The target is a bacterial ferredoxin–NADP(+) reductase.

Target sequence: MPDQAGSKMNIADERFYRAQITQRIDFAPDLWMFRIRSGGEFKFVPGQYATLGVEGNGKRVERPYSIASSPSEDEVEFFFELVPEGALTPLLHKMQPGDQLLMRKVPKGKFSLDLQNGRTNHLLISTVTGVAPFVSFVRTLAKEWKEGRFDGTHRLFLLNGASRPWEFGYLQELNQFDKELPWFKYVPTVSRPWDHEDWPGEIGRADDILRKYADHWELDASNTIAYICGHPEMIEHSKAILKRRGFTDTGSVKEEVYWIPAK

Starting binder: MTKEEKFERMVELFIILKLFGDKLSNEEINDIILELLELFTDLVFDGIDHREVNKILEKRLKERGVDVDVAKSFTDWVRGI

Folding the sequences together gives this model.
């Protein structure tokens, strides 16, 4: 006997791809990525988000997720943090390669890398899943660099905060990019260093190390655009620091808020 | 849309959810939440501090007799991320 969920599944909503998960990697029990095949054309700009969802029992839940892959990749990649009481991530967390989810056909968002501003330094500040758009930036420019279409005149500097050393999603990849790409620097920082393994890197939240690295890299408002993605509290603190350092012109600071409960 | 039109649309959507949410289908609620998230992001991209967006929305909602903690609402809605 069909129910309302079965009936709605037979009436296709043309706003969606029924996309297939092709790969899953778990970075920690509560952190994972999906690669998905959309099943149709999906064009986006690095920094945009896509809307993902699950449908069942007459209900549909959809939420936006920043795209971690570059537009040149054949599949679309997303980075997730489990919110145990949430409406969507617990459902996604149970899914495996071969499963289908909904993805809206039109990506959205305007949080993008600005190479036309006249400033050549790009300071990227993130917490946990807020790293996703910055992975897309770096992968995109890395491919263009290796293929000779990007000459490295723009430099990217990524400050990436996590609570614990194992709570980075892209640590190995970003460290490798730092080694390979003369125009990219990556600084992971851990805010909860006590009673965990010896962490050899920075200690503090991303905003705690902001002044130190801005000074070290000689970044100021005349030569730098700042991009902040993650928790509203981190954004608030980072913007205050940048404002005191002269980042006051329109377009000198970009932000994208992730409304996620603080840990 | 202008900044003013975005604010007024968001106020309208919050009022619909607050006063009539029990009468909306799941699909209608889902679509409203997605539109609110998009409009919020657009306003912030237009250069308005995210706290100021919240303050303006709360003020306008209160003027229409509706108390909403806007930041908490967004947090509650995207908890499924």
């Amino acid at each position: 006997m069909p129910d309302q969920a079965g009936s709605k599944m037979n009436i296709a909503d043309e706003r969606f791809y029924r996309a297939q998960i092709t790969q899953r990697i778990d970075f920690a029990p509560d952190l994972w990525m999906f690669r998905i095949r959309s099943g149709g054309e999906f064009k986006f700009v690095p920094g945009q988000y896509a809307t993902l969802g699950v449908e069942g029992n007459g209900k549909r839940v959809e939420r936006p997720y920043s795209i971690a892959s570059s537009p040149s990749e054949d599949e679309v990649e997303f980075f997730f943090e489990l919110v145990p009481e949430g409406a969507l991530t617990p459902l996604l967390h149970k899914m495996q390669p071969g499963d289908q989810l909904l993805m809206r056909k039109v990506p959205k968002g305007k949080f993008s890398l600005d190479l036309q501003n006249g400033r050549t330094n790009h300071l990227l500040i993130s917490t946990v899943t807020g790293v996703a758009p910055f992975v897309s930036f770096v992968r995109t420019l890395a491919k263009e660099w290796k293929e000779g279409r990007f000459d490295g005149t723009h430099r990217l500097f990524l400050l990436n905060g996590a609570s614990r050393p194992w709570e980075f999603g892209y640590l190995q990849e970003l460290n490798q990019f730092d080694k390979e790409l003369p125009w990219f620097k990556y600084v992971p920082t851990v805010s909860r260093p006590w009673d965990h393994e010896d962490w050899p890197g920075e200690i503090g939240r991303a905003d705690d190390i902001l002044r130190k690295y801005a000074d070290h890299w000689e970044l100021d408002a005349s030569n730098t655009i700042a991009y902040i993605c993650g928790h509203p509290e981190m954004i608030e603190h980072s913007k205050a620091i940048l404002k005191r350092r002269g980042f006051t012109d329109t377009g000198s600071v970009k932000e994208e808020v992730y409304w996620i409960p603080a840990k | 849309m202008t900044k003013e039109e975005k604010f007024e649309r968001m106020v309208e959507l919050f009022i619909i959810l607050k006063l009539f949410g029990d009468k909306l289908s799941n699909e209608e609620i889902n679509d409203i939440i997605l539109e609110l998230l998009e409009l919020f992001t657009d306003l912030v991209f237009d250069g308005i501090d995210h706290r100021e967006v919240n303050k303006i929305l709360e003020k306008r909602l209160k003027e229409r007799g509706v108390d909403v903690d806007v930041a908490k609402s967004f947090t509650d809605w995207v908890r499924g991320i």

Every structure here, and every gain, loss or tie, is computed rather than measured.

## Variant 1: V44A, T75S, V78E, I81L

Carrying V44A, T75S, V78E and I81L, the binder is predicted to be on a par with the starting design, which remains the incumbent. In binder helix 4, E78 leaves target W259 for V83, G86 and P261 and hydrogen-bonds to the A87 backbone. Binder S75 trades target P261 for a hydrogen bond to the I260 backbone, A44 loosens against target E255, and L81 stays peripheral. Gains and losses may cancel.

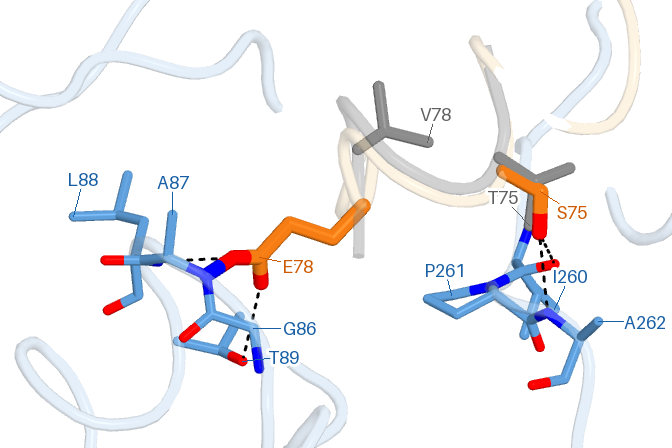
V78E and T75S near target G86, A87, I260 and P261, with old side chains gray, new ones orange and target residues blue. Each close-up shows one of several predicted models, with close polar atoms joined by dashes; the text goes by what most predictions agree on, which may be fewer bonds.

## Variant 2: E27M

Set against the incumbent, E27M is computed to be about equivalent and is not kept. Methionine lies against target R60 from binder helix 2, as glutamate does, suggesting that a negative charge is dispensable here.

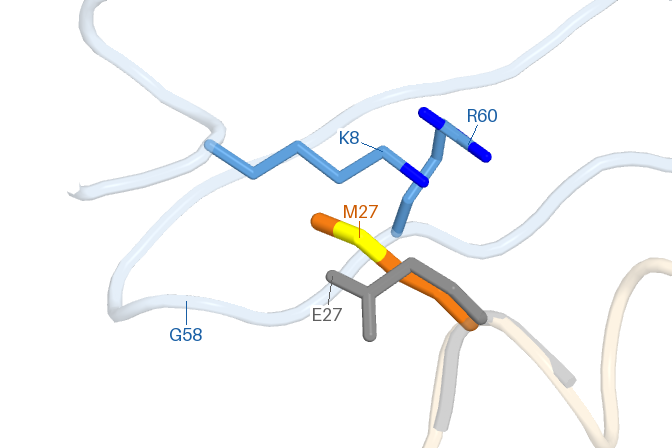
E27M beside target K8, G58 and R60.

## Variant 3: E27K

With E27K installed, the binder is expected to prove far inferior, and the edit is dropped. The complex cannot be modelled reliably, so the new contacts are unknown. Since neutral methionine is tolerated, the likely trouble is a positive charge facing target R60.

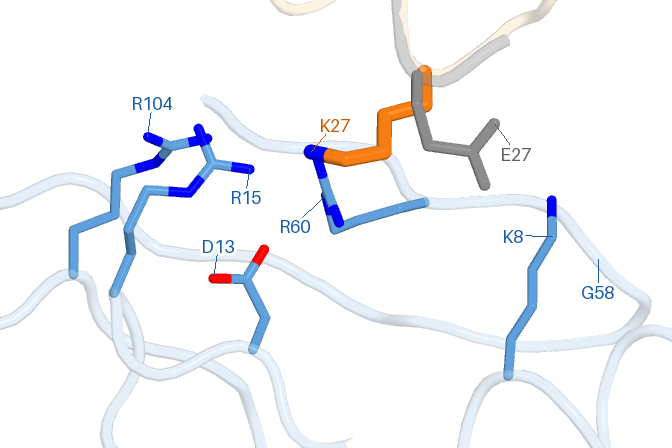
E27K laid onto the incumbent's pose, near target R15, R60 and R104.

## Variant 4: L34F, G80P

Carrying L34F and G80P, the binder is predicted to be much weaker than the incumbent, with no dependable placement, and neither edit stays. Binder L34 rests on target T51 and E62, where a phenyl ring may not fit. Binder G80 sits in a loop that skims target R63 and G86, and proline could restrict its backbone. Either edit might be responsible.

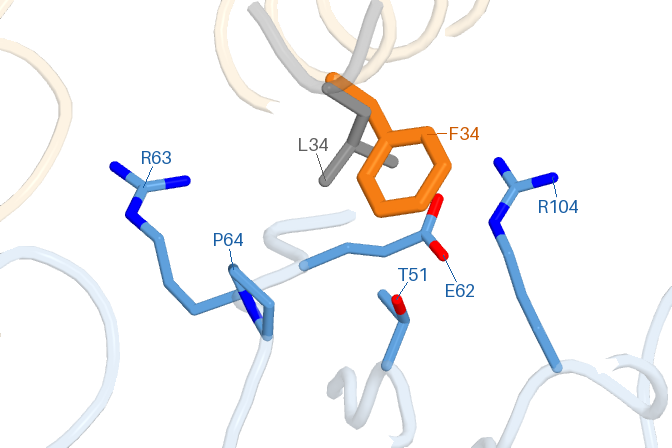
L34F among target T51, E62, R63 and P64.

## Variant 5: N26P

For N26P versus the incumbent, the computed result is worse, so asparagine stays. Proline keeps this helix 2 position against target K59 but loses the hydrogen bond to the target R60 backbone, and the salt bridge from binder D31 to target R15 also goes. Proline cannot donate a hydrogen bond, which plausibly accounts for part of the cost.

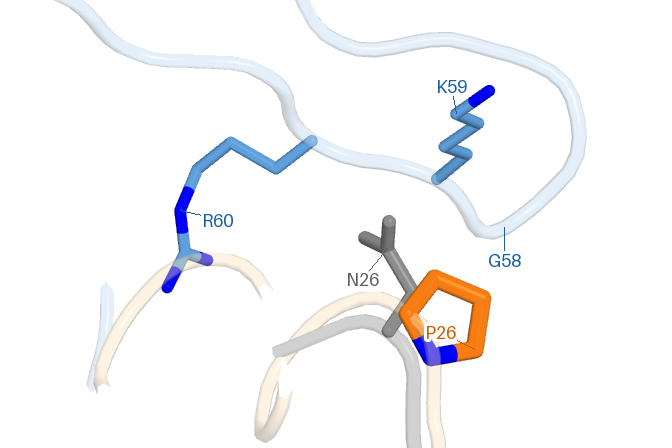
N26P next to target G58, K59 and R60.

## Variant 6: D31E, E38D, N54M, A71V

With D31E, E38D, N54M and A71V installed, the binder is modelled as inferior, and the incumbent stands. Both swapped acids keep their salt bridges, E31 to target R15, R60 and R104, and D38 to target K108. D38 even adds a hydrogen bond to target Y49. Binder M54 and V71, however, lose contact with target W259, which N54 grazes and A71 rests against. That loss may matter, though no edit is isolated.

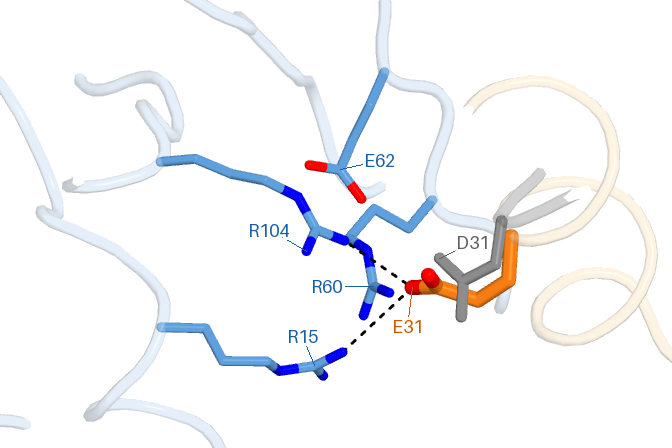
D31E with target R15, R60, E62 and R104.

## Variant 7: V78E

Carrying V78E alone, the binder is predicted to be stronger and becomes the incumbent. Valine's contact with target W259 gives way to faint contacts with target R63, G86 and A87, which hardly explain the gain. An acid may suit the neighbourhood of an arginine and backbone amides. The same edit appears in the tied variant 1, so its companions there seem to mask the benefit.

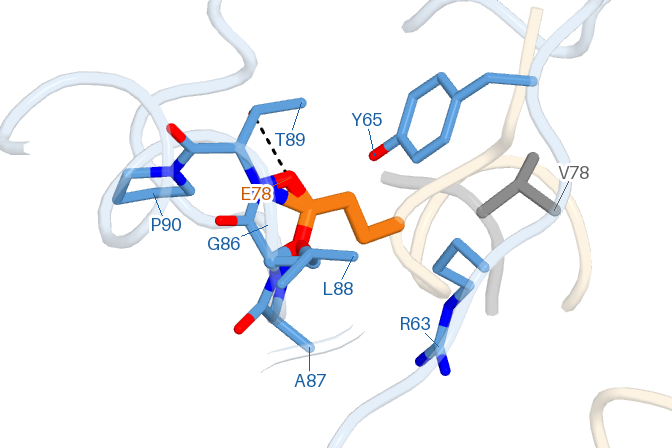
V78E near target R63, G86 and A87.

## Variant 8: E38Q, V44F, N54T, E78I

Compared with the incumbent, the set E38Q, V44F, N54T and E78I is computed to be far worse and is discarded. No trustworthy pose emerges. E38Q removes the charge that pairs with target K108, V44F adds bulk beside target E255, N54T alters a marginal contact with target W259, and E78I removes the newly adopted acid. Their shares of the loss are unknown.

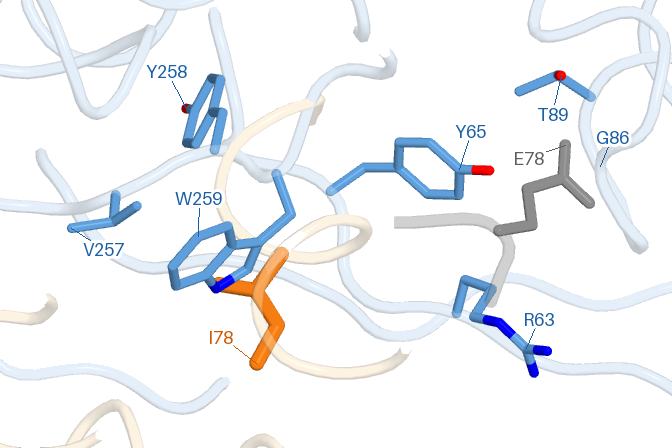
E78I laid onto the incumbent's pose, near target R63, G86 and W259.

## Variant 9: F74Y

With F74Y installed, the binder is expected to prove roughly equivalent, and phenylalanine stays. The helix 4 ring moves from target W259 to I260. Meanwhile binder H50 gains target P261, and binder R51 loses its close fit against target E236. The added hydroxyl appears to be accommodated without net benefit.

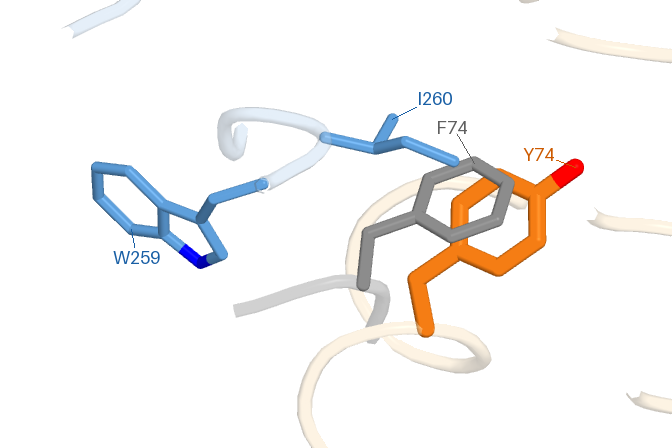
F74Y beside target W259 and I260.

## Variant 10: V44D, H50Y

Carrying V44D and H50Y, the binder is predicted to be weaker, and both edits are dropped. D44 still meets target E255 but now sets acid against acid. In binder helix 3, Y50 contacts target P261 in place of histidine's P232, E236 and V257. Charge repulsion and the lost contacts are both plausible causes.

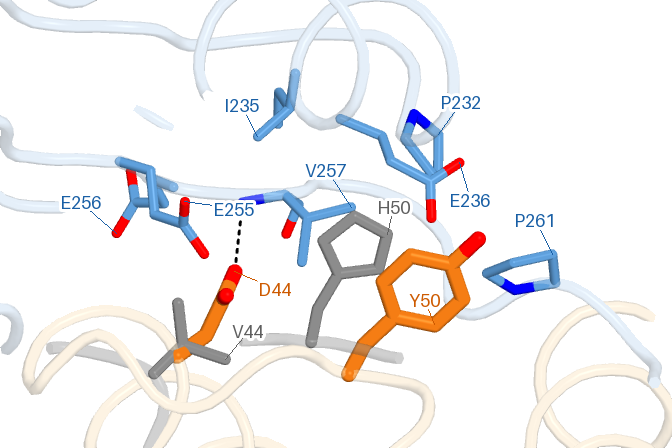
H50Y and V44D with target P232, E236, E255, V257 and P261.

## Variant 11: D42Q, N54I, F74V, E78L

For D42Q, N54I, F74V and E78L together, the computed result is far worse than the incumbent, which stands. The binder repositions: V74 and, faintly, I54 meet target I260 instead of W259, while L78 settles on target Y258. Binder Q42 loses a slight contact with target K110, and F40 leaves target V257. Disrupted packing around W259 and removal of the binder's E78 acid may both contribute.

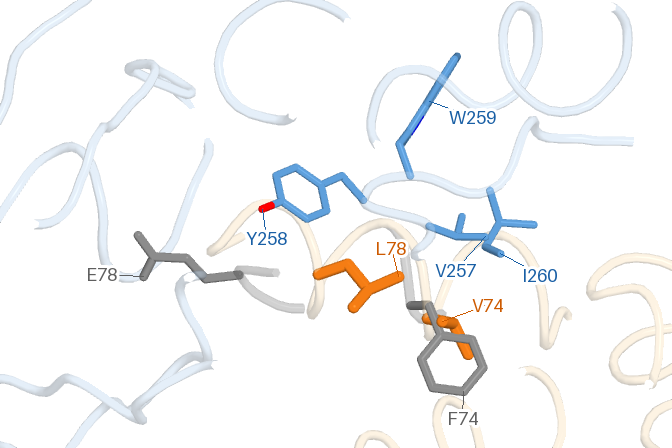
E78L and F74V near target Y258, W259 and I260, with the old binder laid onto the new pose.

## Variant 12: L37H, H50S

With L37H and H50S installed, the binder is predicted to be superior and takes over as incumbent. H37 keeps leucine's contact with target P64, adds Y49 and W259, and hydrogen-bonds to Y49 and the Y258 backbone. The smaller S50 leaves target P232, E236 and V257 for P261. The whole binder moves, bringing its L36 to target W259 and its F40 and N54 to target P261. Histidine's ability to both pack and hydrogen-bond may help, but neither edit is tested alone.

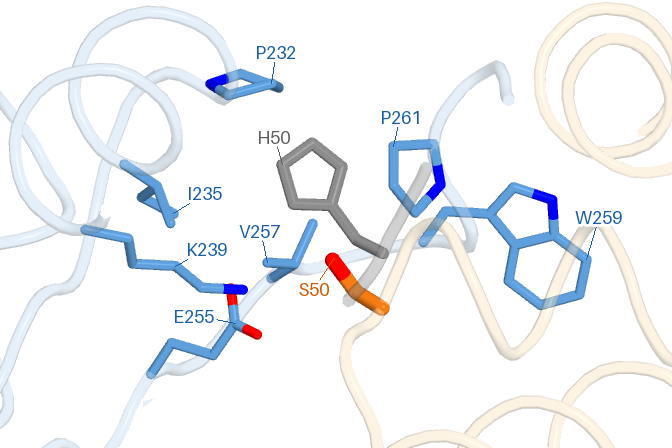
H50S among target P232, K239, E255, V257 and P261.

## Variant 13: E27H, I33V, E58Q, F74L

Carrying E27H, I33V, E58Q and F74L, the binder is expected to be weaker, and none is kept. Two of the incumbent's salt bridges disappear, from binder E27 to target R60 and from binder E58 to target K263. L74 trades target Y258 and W259 for I260, binder positions 33 and 36 lose W259, and H37 loses its hydrogen bond to target Y49. New hydrogen bonds from helix 3 apparently do not compensate.

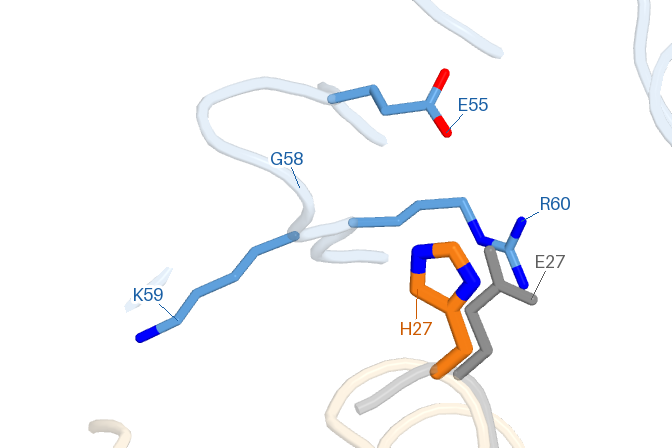
E27H beside target G58, K59 and R60.

## Variant 14: T41Q, F45G, R51Q, R79K

Against the incumbent, the combination T41Q, F45G, R51Q and R79K is computed to be better, and all four carry forward. The longer Q41 hydrogen-bonds to the target V257 backbone, Q51 replaces a salt bridge to target E236 with a hydrogen bond, and K79 meets target P261. G45 largely releases target K110, which pairs with binder D46 in a shifted pose. Binder S50 gains hydrogen bonds to target K239 and E255, while H37 loses both of its own. The broader polar network may explain the gain, with no single edit credited.

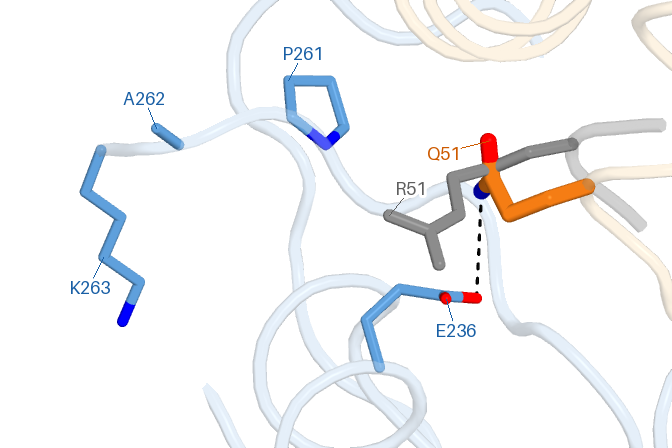
R51Q near target E236, P261 and K263.

## Variant 15: F40L

With F40L installed, the binder is predicted to be inferior, so phenylalanine stays. From helix 2, leucine contacts target V257 and I260 instead of W259. Despite some new contacts elsewhere, binder A71 loses target W259, T75 loses target P261, and Q51 loses its hydrogen bond to target E236. The aromatic ring seems to help seat the target's C-terminal stretch against the binder.

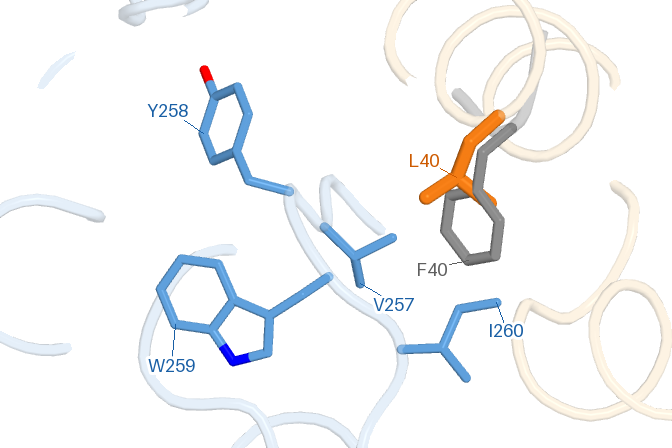
F40L with target V257, Y258, W259 and I260.

## The resulting design

The best design is variant 14, predicted to be far better than the start. It carries L37H, T41Q, F45G, H50S, R51Q, V78E and R79K.

Final binder: MTKEEKFERMVELFIILKLFGDKLSNEEINDIILELHELFQDLVGDGIDSQEVNKILEKRLKERGVDVDVAKSFTDWEKGI

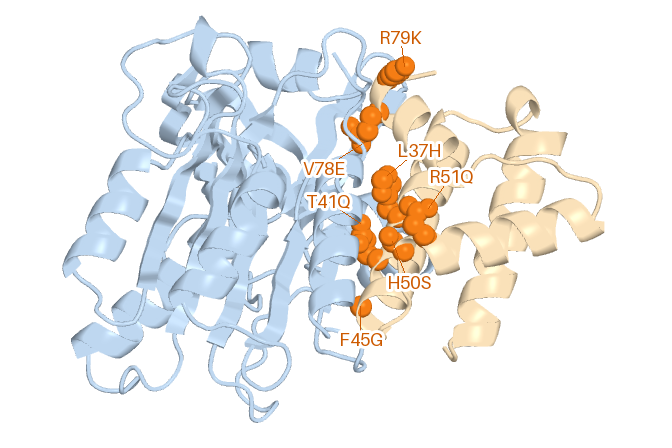
The whole final complex, with the target pale blue, the binder pale orange and side chains that differ from the start as orange spheres.

## What this target wants

The predictions favor a binder whose helix 2 offers acids to the target's basic residues: D31 to R15, R60 and R104, E38 to K108, and D46 to K110. Amides at binder positions 26, 30 and 41 hydrogen-bond to target backbone, while binder L34 and H37 cover target T51 and P64. Target W259 is enclosed by binder F40, A71 and F74. Phenylalanine is preferred to leucine at 40, and tyrosine is tolerated at 74.

Glutamate at binder position 78 is the only edit shown to help alone. Neutral polar side chains at 50 and 51 suit target E236, K239 and E255 in the final model, though their support, like that for binder H37, Q41, G45 and K79, comes from combined edits.

The predictions disfavor lysine at binder position 27 and proline at 26. Less certainly, because other edits accompany them, they caution against extra bulk at 34, an acid or large ring at 44, a nonaromatic residue at 74, and a return to a hydrophobic side chain at 78.